Client: The target is the endoribonuclease YoeB from bacteria.
Target sequence: MKWKILIEDSAEKDLVRFRRRDRKLYTKCFDLIRDIAKDPRTGIGKPERLRYHAAESWSRRVSEEHRLIYWINSAEQTVIVTSCYSHYGEH
Starting binder sequence: QEVSYKELFENMNTDEEELLFKLKDLLVEVYESDDEKEIKKIAKKMKKLLKKFKKSSQDIYNGALLFVKDDLDDDKLKIVEKIVLS

The two are predicted to dock like this:
Amino acid sequence: MKWKILIEDSAEKDLVRFRRRDRKLYTKCFDLIRDIAKDPRTGIGKPERLRYHAAESWSRRVSEEHRLIYWINSAEQTVIVTSCYSHYGEH
Amino acid sequence: QEVSYKELFENMNTDEEELLFKLKDLLVEVYESDDEKEIKKIAKKMKKLLKKFKKSSQDIYNGALLFVKDDLDDDKLKIVEKIVLS
């Protein structure tokens, strides 16, 4: 079963940041996204459900420092990637 | 013309997503190869895969290049484009 992937503006900025600064983390982000598209609840990067979110939100490890954050729209069989760079309190 | 990741994925169905990642892997193989004959073989495989997706085959190919464009030298890119876009 395959899931539709959507990338939010914030995740777009994070992916461009990794593309410019860290090709290993950039490649890891897309390995994770590819795996999410197969099954968003299991796979590589230690998938972990996030509590206290209105949507069914999950994380996967990009690195020790960075997490890929996404939420699952099961009704539309779609995954929305919201970020993959940890901003350390930036808003 | 460079497409954002957001726009790329918004305009794809799940079969096109799968093709995108297959093309990315093939472009990594091109990057890792020093054999022009091997690179041509890979490019022909990419062209065959793209023919199955009559809609937007150029957009899918251009999207795959976004993953590796800065890493792939011009000589290899020229070989691939000559075959894929022919």

Consultant: Every structure here is a computer model, and every effect on binding is read from a computed interface score, not from an experiment.

Client: The first round pairs two edits, D15→W/L66E. What do the original residues do, and what happens?

Consultant: D15, on the binder's second helix, forms a salt bridge with the target's K2. L66, on the fourth helix, hydrogen-bonds through its backbone to the target's Y26. With both replaced, the design is expected to be a much weaker binder, so the start remains the best design so far. The model no longer places the complex reliably, so no new contacts can be read. Tryptophan cannot pair with a lysine's charge as aspartate does, which may contribute, but the round does not separate the two edits.

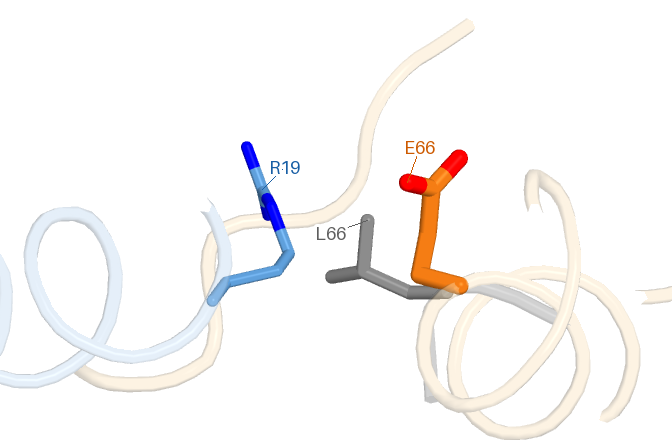
L66→E, with the variant laid onto the earlier design's pose; the old side chain is gray, the new one orange, and the target's R19 blue. Throughout, dashed lines are the polar contacts of just the one model drawn; the text goes by what most predictions agree on, which may be fewer bonds.

Client: Next, on the first helix, Y5→I. What is that tyrosine touching?

Consultant: A good deal. Its ring lies against the target's E12, L15, Y26 and F30, its side chain hydrogen-bonds to R19 and Y26, and its backbone hydrogen-bonds to E12. Predicted binding is weaker with isoleucine, and the edit is dropped. I5 keeps the backbone bond and the contact with L15, Y26 and F30, but not the side-chain hydrogen bonds. The likely reason is that isoleucine is greasy enough for this patch but has no polar group to offer R19 and Y26.

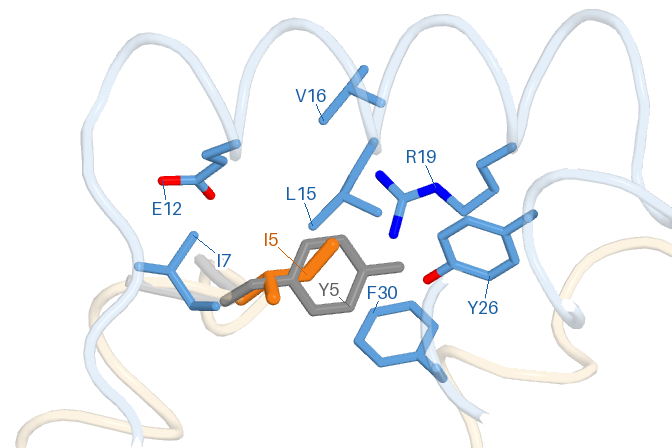
Y5→I beside the target's I7, E12, L15, V16, R19, Y26 and F30.

Client: Round three is E18→Q, on the second helix. Does removing a charge matter there?

Consultant: E18 forms a salt bridge with the target's K2. The edit is expected to reduce affinity, and it is not kept. Q18 still rests against K2, but without a charge to pair with it. The neighbouring E17 picks up a salt bridge with the target's K4, which evidently does not make up the difference. Losing a charge opposite a lysine is the simplest explanation.

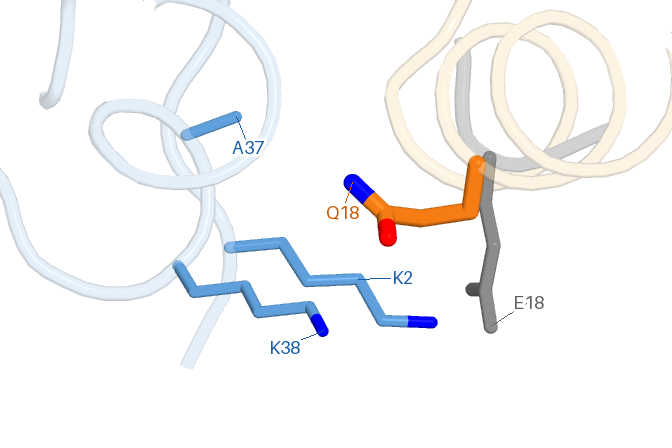
E18→Q, with the target's K2, A37 and K38.

Client: What if the same edit comes with a change in the loop before that helix, M12→Y/E18→Q?

Consultant: M12 contributes a backbone hydrogen bond to the target's K4, and E18 its salt bridge with K2. The modelled interaction gets much weaker, so the start still stands. The complex has no dependable placement, and the new contacts are unknown. E18→Q alone is already unfavorable, though less severely. The bulky tyrosine may add to the harm, but M12→Y is never seen by itself.

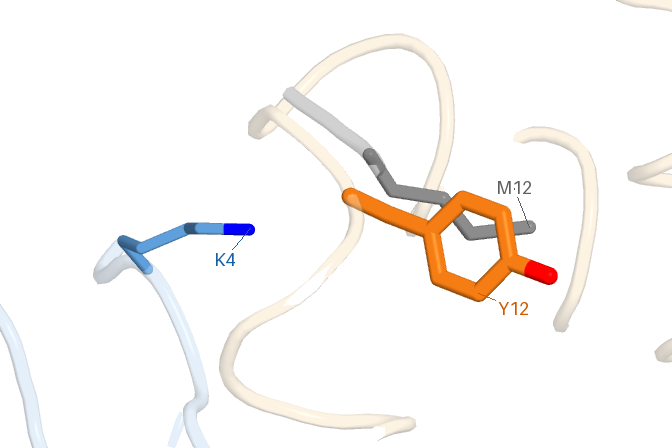
M12→Y, with the variant laid onto the earlier design's pose, near the target's K4.

Client: Now F21→E, in the middle of the second helix. What does the phenylalanine do?

Consultant: It sits against the target's F30 and R34, both on a helix. With glutamate there, the design is expected to be a much weaker binder, and the edit is rejected. The predicted complex loses its reliable arrangement. R34 might seem to invite a negative charge, but a charged side chain is a poor replacement for an aromatic one against F30, and that probably dominates.

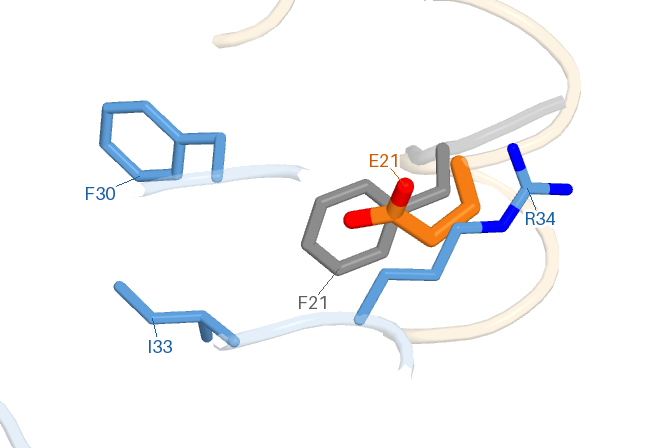
F21→E, with the variant laid onto the earlier design's pose, near the target's F30, I33 and R34.

Client: Round six changes both helices at once, F9→L/E17→K.

Consultant: F9, on the first helix, nestles against the target's I5, I7 and F30, and its backbone hydrogen-bonds to K4. E17, on the second, touches K4 and I5, and its side chain hydrogen-bonds to the backbone of I5. Predicted binding is much weaker, and neither edit is carried forward. Again the model settles on no trustworthy pose. A lysine at 17 would put like charges near the target's K4, a plausible problem, but the smaller leucine could be at fault too.

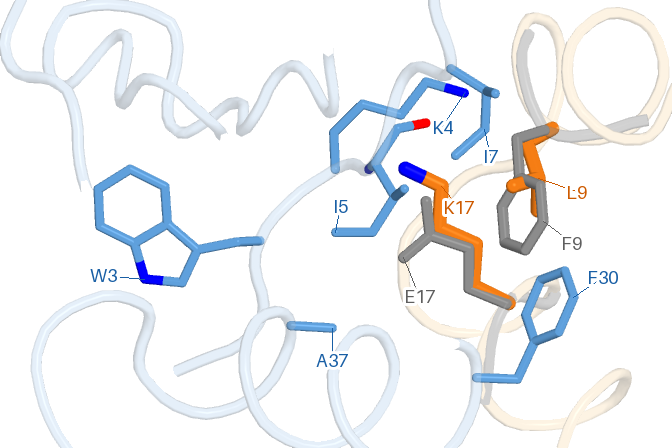
F9→L and E17→K, with the variant laid onto the earlier design's pose, near the target's W3, K4, I5, I7, F30 and A37.

Client: And E2→L/F21→Y?

Consultant: E2, in the loop at the start of the binder, forms a salt bridge with the target's R19, while F21 covers F30 and R34. The pair is expected to reduce affinity by a large margin, so the start remains the best design so far. The new contacts cannot be read with confidence. Leucine cannot pair with R19, which may be part of the cause, but the tyrosine's share is unknown.

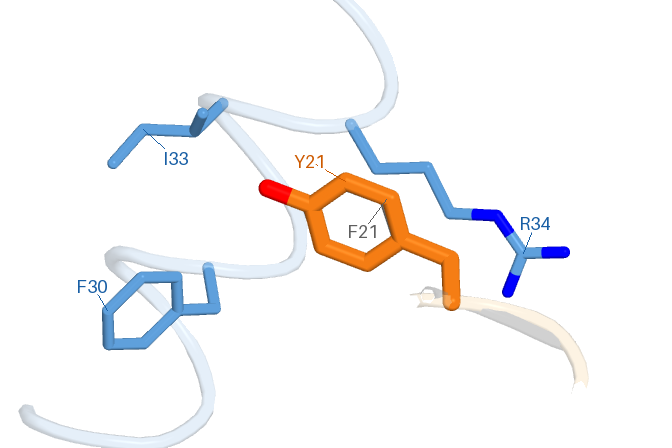
F21→Y, with the variant laid onto the earlier design's pose, near the target's F30, I33 and R34.

Client: Back to position 17, this time with E17→Q alone.

Consultant: E17 touches the target's K4 and I5 and hydrogen-bonds to the backbone of I5. Here the modelled interaction gets stronger, and E17→Q is carried forward. Q17 keeps the hydrogen bond and the contact with I5 but leaves K4. Elsewhere, F67 gains a backbone hydrogen bond to the target's Y26, while F9 and M12 lose theirs to K4. The amide evidently serves the strand's backbone without needing a charge, yet these mixed contacts don't really explain the gain.

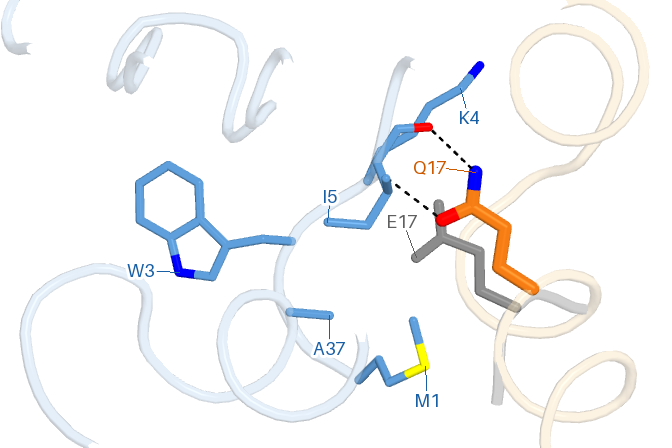
E17→Q beside the target's M1, W3, K4, I5 and A37.

Client: On top of that, E10→K reverses a charge on the first helix.

Consultant: What E10 offers the target is a backbone hydrogen bond to K4. Predicted binding stays about the same, and the edit is not adopted. K10 makes the same backbone bond, as it can with any of these side chains. That probably explains why the reversal matters so little.

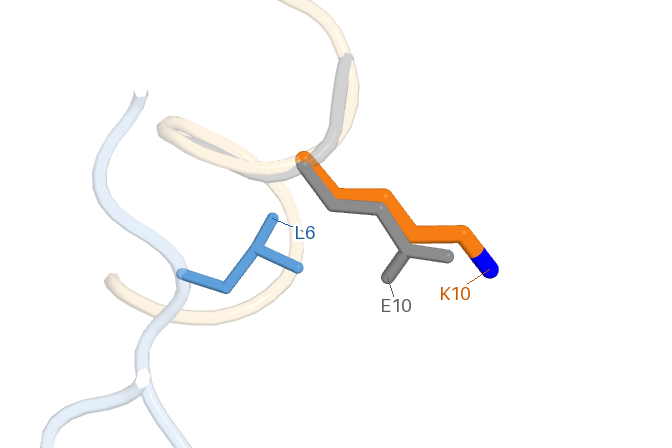
E10→K, with the target's L6.

Client: What about K22→E/S56→R?

Consultant: K22, on the second helix, only grazes the target's R34, and S56, on the third, has no steady contact with the target. The design is expected to bind about as well as before, so the best design so far is unchanged. E22 still only grazes R34, and R56 still reaches nothing lasting. E18 gains a salt bridge with R34, without visible benefit. Positions this peripheral probably have little leverage.

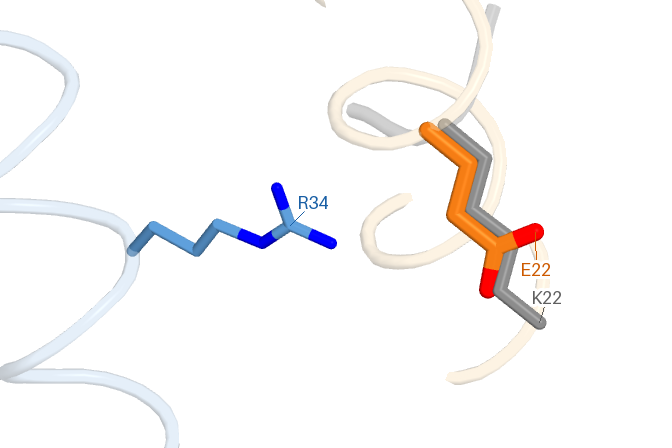
K22→E, with the target's R34.

Client: Then D71→T/E81→M, toward the far end of the binder.

Consultant: D71, on the fourth helix, forms a salt bridge with the target's R23. E81, on the fifth, has no steady target contact. Together the edits are expected to enhance affinity, and both are carried forward. That is surprising, because T71 gives up the salt bridge and only brushes Y26, while M81 still touches nothing. Other contacts shift: E2 pairs with the target's R20, S4 hydrogen-bonds to E12, and K24 lies against F30. Those may help, but the contacts don't show which edit matters.

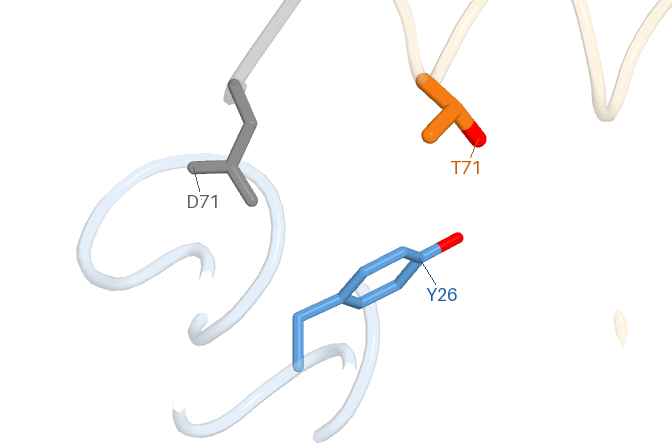
D71→T, with the old binder laid onto the new pose, near the target's Y26.

Client: With those in place, K6→Y on the first helix?

Consultant: K6 has a salt bridge with the target's D9, contact with I7 and D9, and a backbone hydrogen bond to E12. Predicted binding barely moves, and the edit is left out. Y6 keeps only the backbone bond, while Y5 gains contact with E12. The salt bridge with D9 therefore looks dispensable in this setting, though the contacts don't say why its loss costs so little.

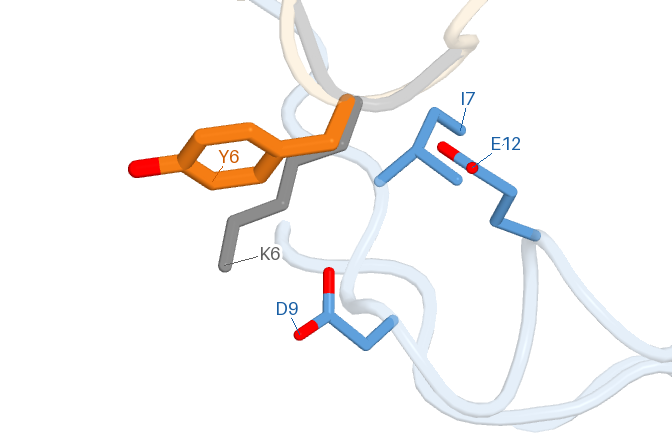
K6→Y beside the target's I7, D9 and E12.

Client: Position 10 again, now E10→Y.

Consultant: E10 hydrogen-bonds through its backbone to the target's K4 and rests against L6. The modelled interaction is essentially unchanged, and the edit is not kept. Y10 makes the same contacts. As with lysine, the backbone bond survives, so the side chain's identity seems to count for little.

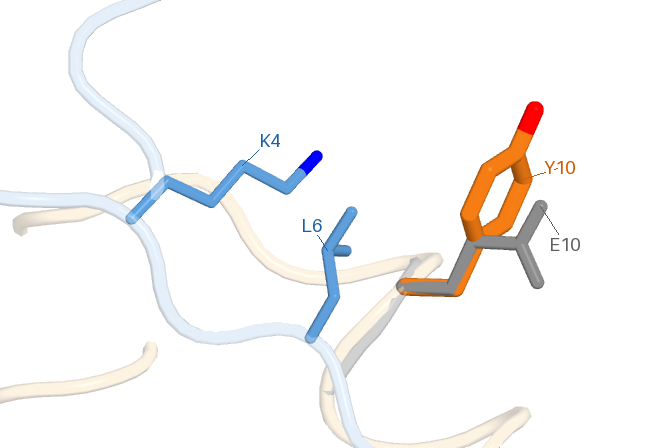
E10→Y, with the target's K4 and L6.

Client: Would a larger aromatic suit position 21? The round is S4→K/F21→W.

Consultant: S4, in the opening loop, hydrogen-bonds to the target's E12, and F21 now sits against I33 and R34. The pair is expected to be a weaker binder, so the best design so far stands. W21 keeps both of F21's contacts, but K4 of the binder only skims E12, without the hydrogen bond. Tryptophan's extra bulk may also fit poorly. The round cannot assign the loss to either edit.

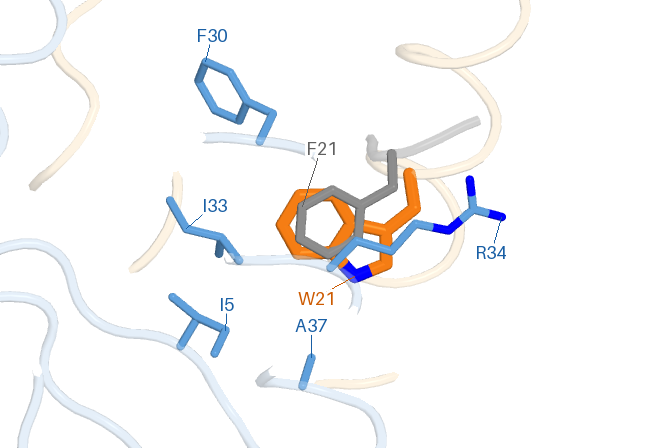
F21→W beside the target's I5, F30, I33, R34 and A37.

Client: And a smaller side chain there, with F21→L/K24→R?

Consultant: F21 covers the target's I33 and R34. K24, one turn further along the helix, lies against F30 and forms a salt bridge with D31, despite the like charge of R34 nearby. Predicted binding is weaker, and neither edit is kept. L21 reaches R34 but not I33, whereas R24 keeps the contact with F30 and the salt bridge. Leucine's smaller, non-aromatic side chain is therefore the likelier weakness, though not a proven one.

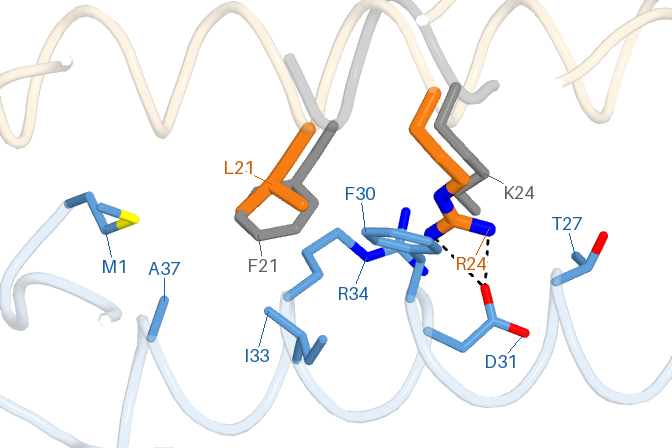
F21→L and K24→R beside the target's M1, T27, F30, D31, I33, R34 and A37.

Client: K24→T tests that lysine alone. What does it show?

Consultant: K24 has the same roles as in the previous round. Without it, the design is expected to be a much weaker binder, and the edit is rejected. T24 still touches F30, but threonine is short and uncharged, so the salt bridge with D31 goes. The binder's E2 and S4 also lose their bonds to R20 and E12, and Y5 leaves F30. Escaping the like charge of R34 does not compensate.

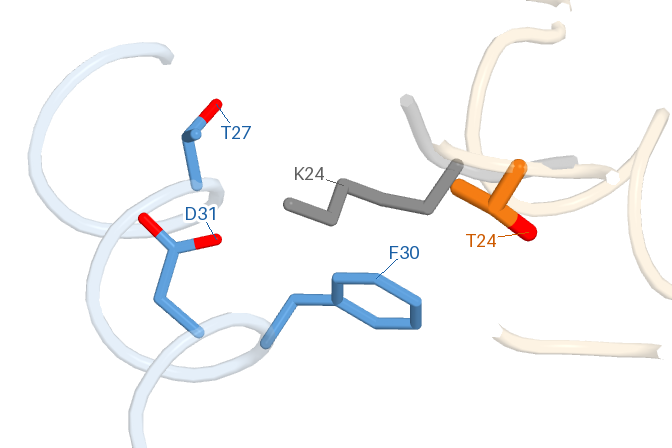
K24→T beside the target's T27, F30 and D31.

Client: Y5→V revisits the first helix's tyrosine.

Consultant: Y5 still touches the target's L15, Y26 and F30, with side-chain hydrogen bonds to R19 and Y26 and a backbone one to E12. The edit is expected to reduce affinity, and it goes no further. V5 keeps the backbone bond, L15 and F30, but loses Y26 and the side-chain hydrogen bonds. As with isoleucine, the likely shortfall is a missing polar group, here on a still smaller side chain.

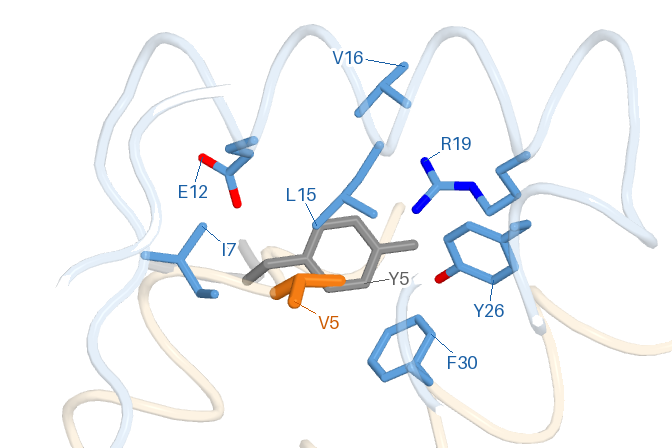
Y5→V beside the target's I7, E12, L15, V16, R19, Y26 and F30.

Client: Next, S4→N/Y31→F.

Consultant: S4 hydrogen-bonds to the target's E12, and Y31, on the second helix, lies against R23. Predicted binding is about level, so the edits are not adopted. N4 touches E12 without the hydrogen bond, and F31 still covers R23. Since that contact survives, Y31's hydroxyl is probably not essential.

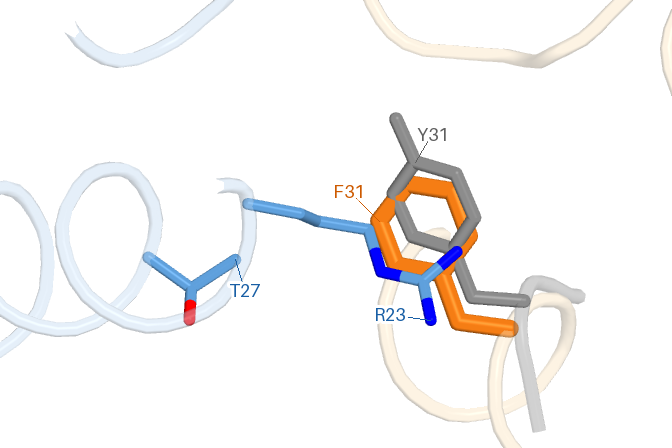
Y31→F, with the target's R23 and T27.

Client: Which design finishes as the best, and what does this target want from a binder?

Consultant: The overall best carries E17→Q, D71→T and E81→M, and is predicted to bind much more strongly than the start.
Final binder sequence: QEVSYKELFENMNTDEQELLFKLKDLLVEVYESDDEKEIKKIAKKMKKLLKKFKKSSQDIYNGALLFVKDTLDDDKLKIVMKIVLS

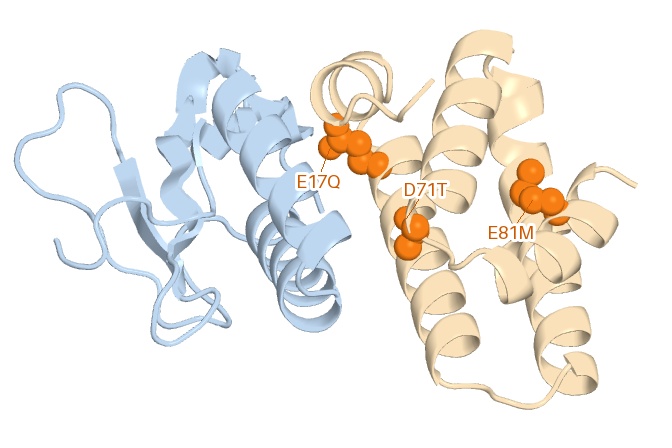
The whole final complex, with the target pale blue, the binder pale orange, and the side chains that differ from the start as orange spheres.

Consultant: The predictions favor a binder whose first two helices carry the interface. Position 5 wants tyrosine, which is both aromatic and polar; isoleucine and valine each fall short. Position 21 favors phenylalanine against the target's helix. Glutamate is clearly bad there, while tyrosine, tryptophan and leucine fail only in company with other edits. Position 24 needs a long, positive side chain for D31: threonine is costly, and arginine keeps the contacts but is untested alone. Position 17 prefers neutral glutamine, which bonds to the backbone of I5.

The target's K2, R19 and R34 call for acidic partners. E18 is better left charged, at least in the starting design, while D15 and E2 look useful but are only changed alongside other residues. Not every salt bridge pays, though: K6 can lose its bridge to D9 at little cost, and the design improves in the round that removes D71's bridge to R23. Position 10 tolerates lysine or tyrosine, so it is a reasonable place to vary for other purposes. What to avoid is a charge at 21, a purely greasy side chain at 5, and a short, uncharged one at 24.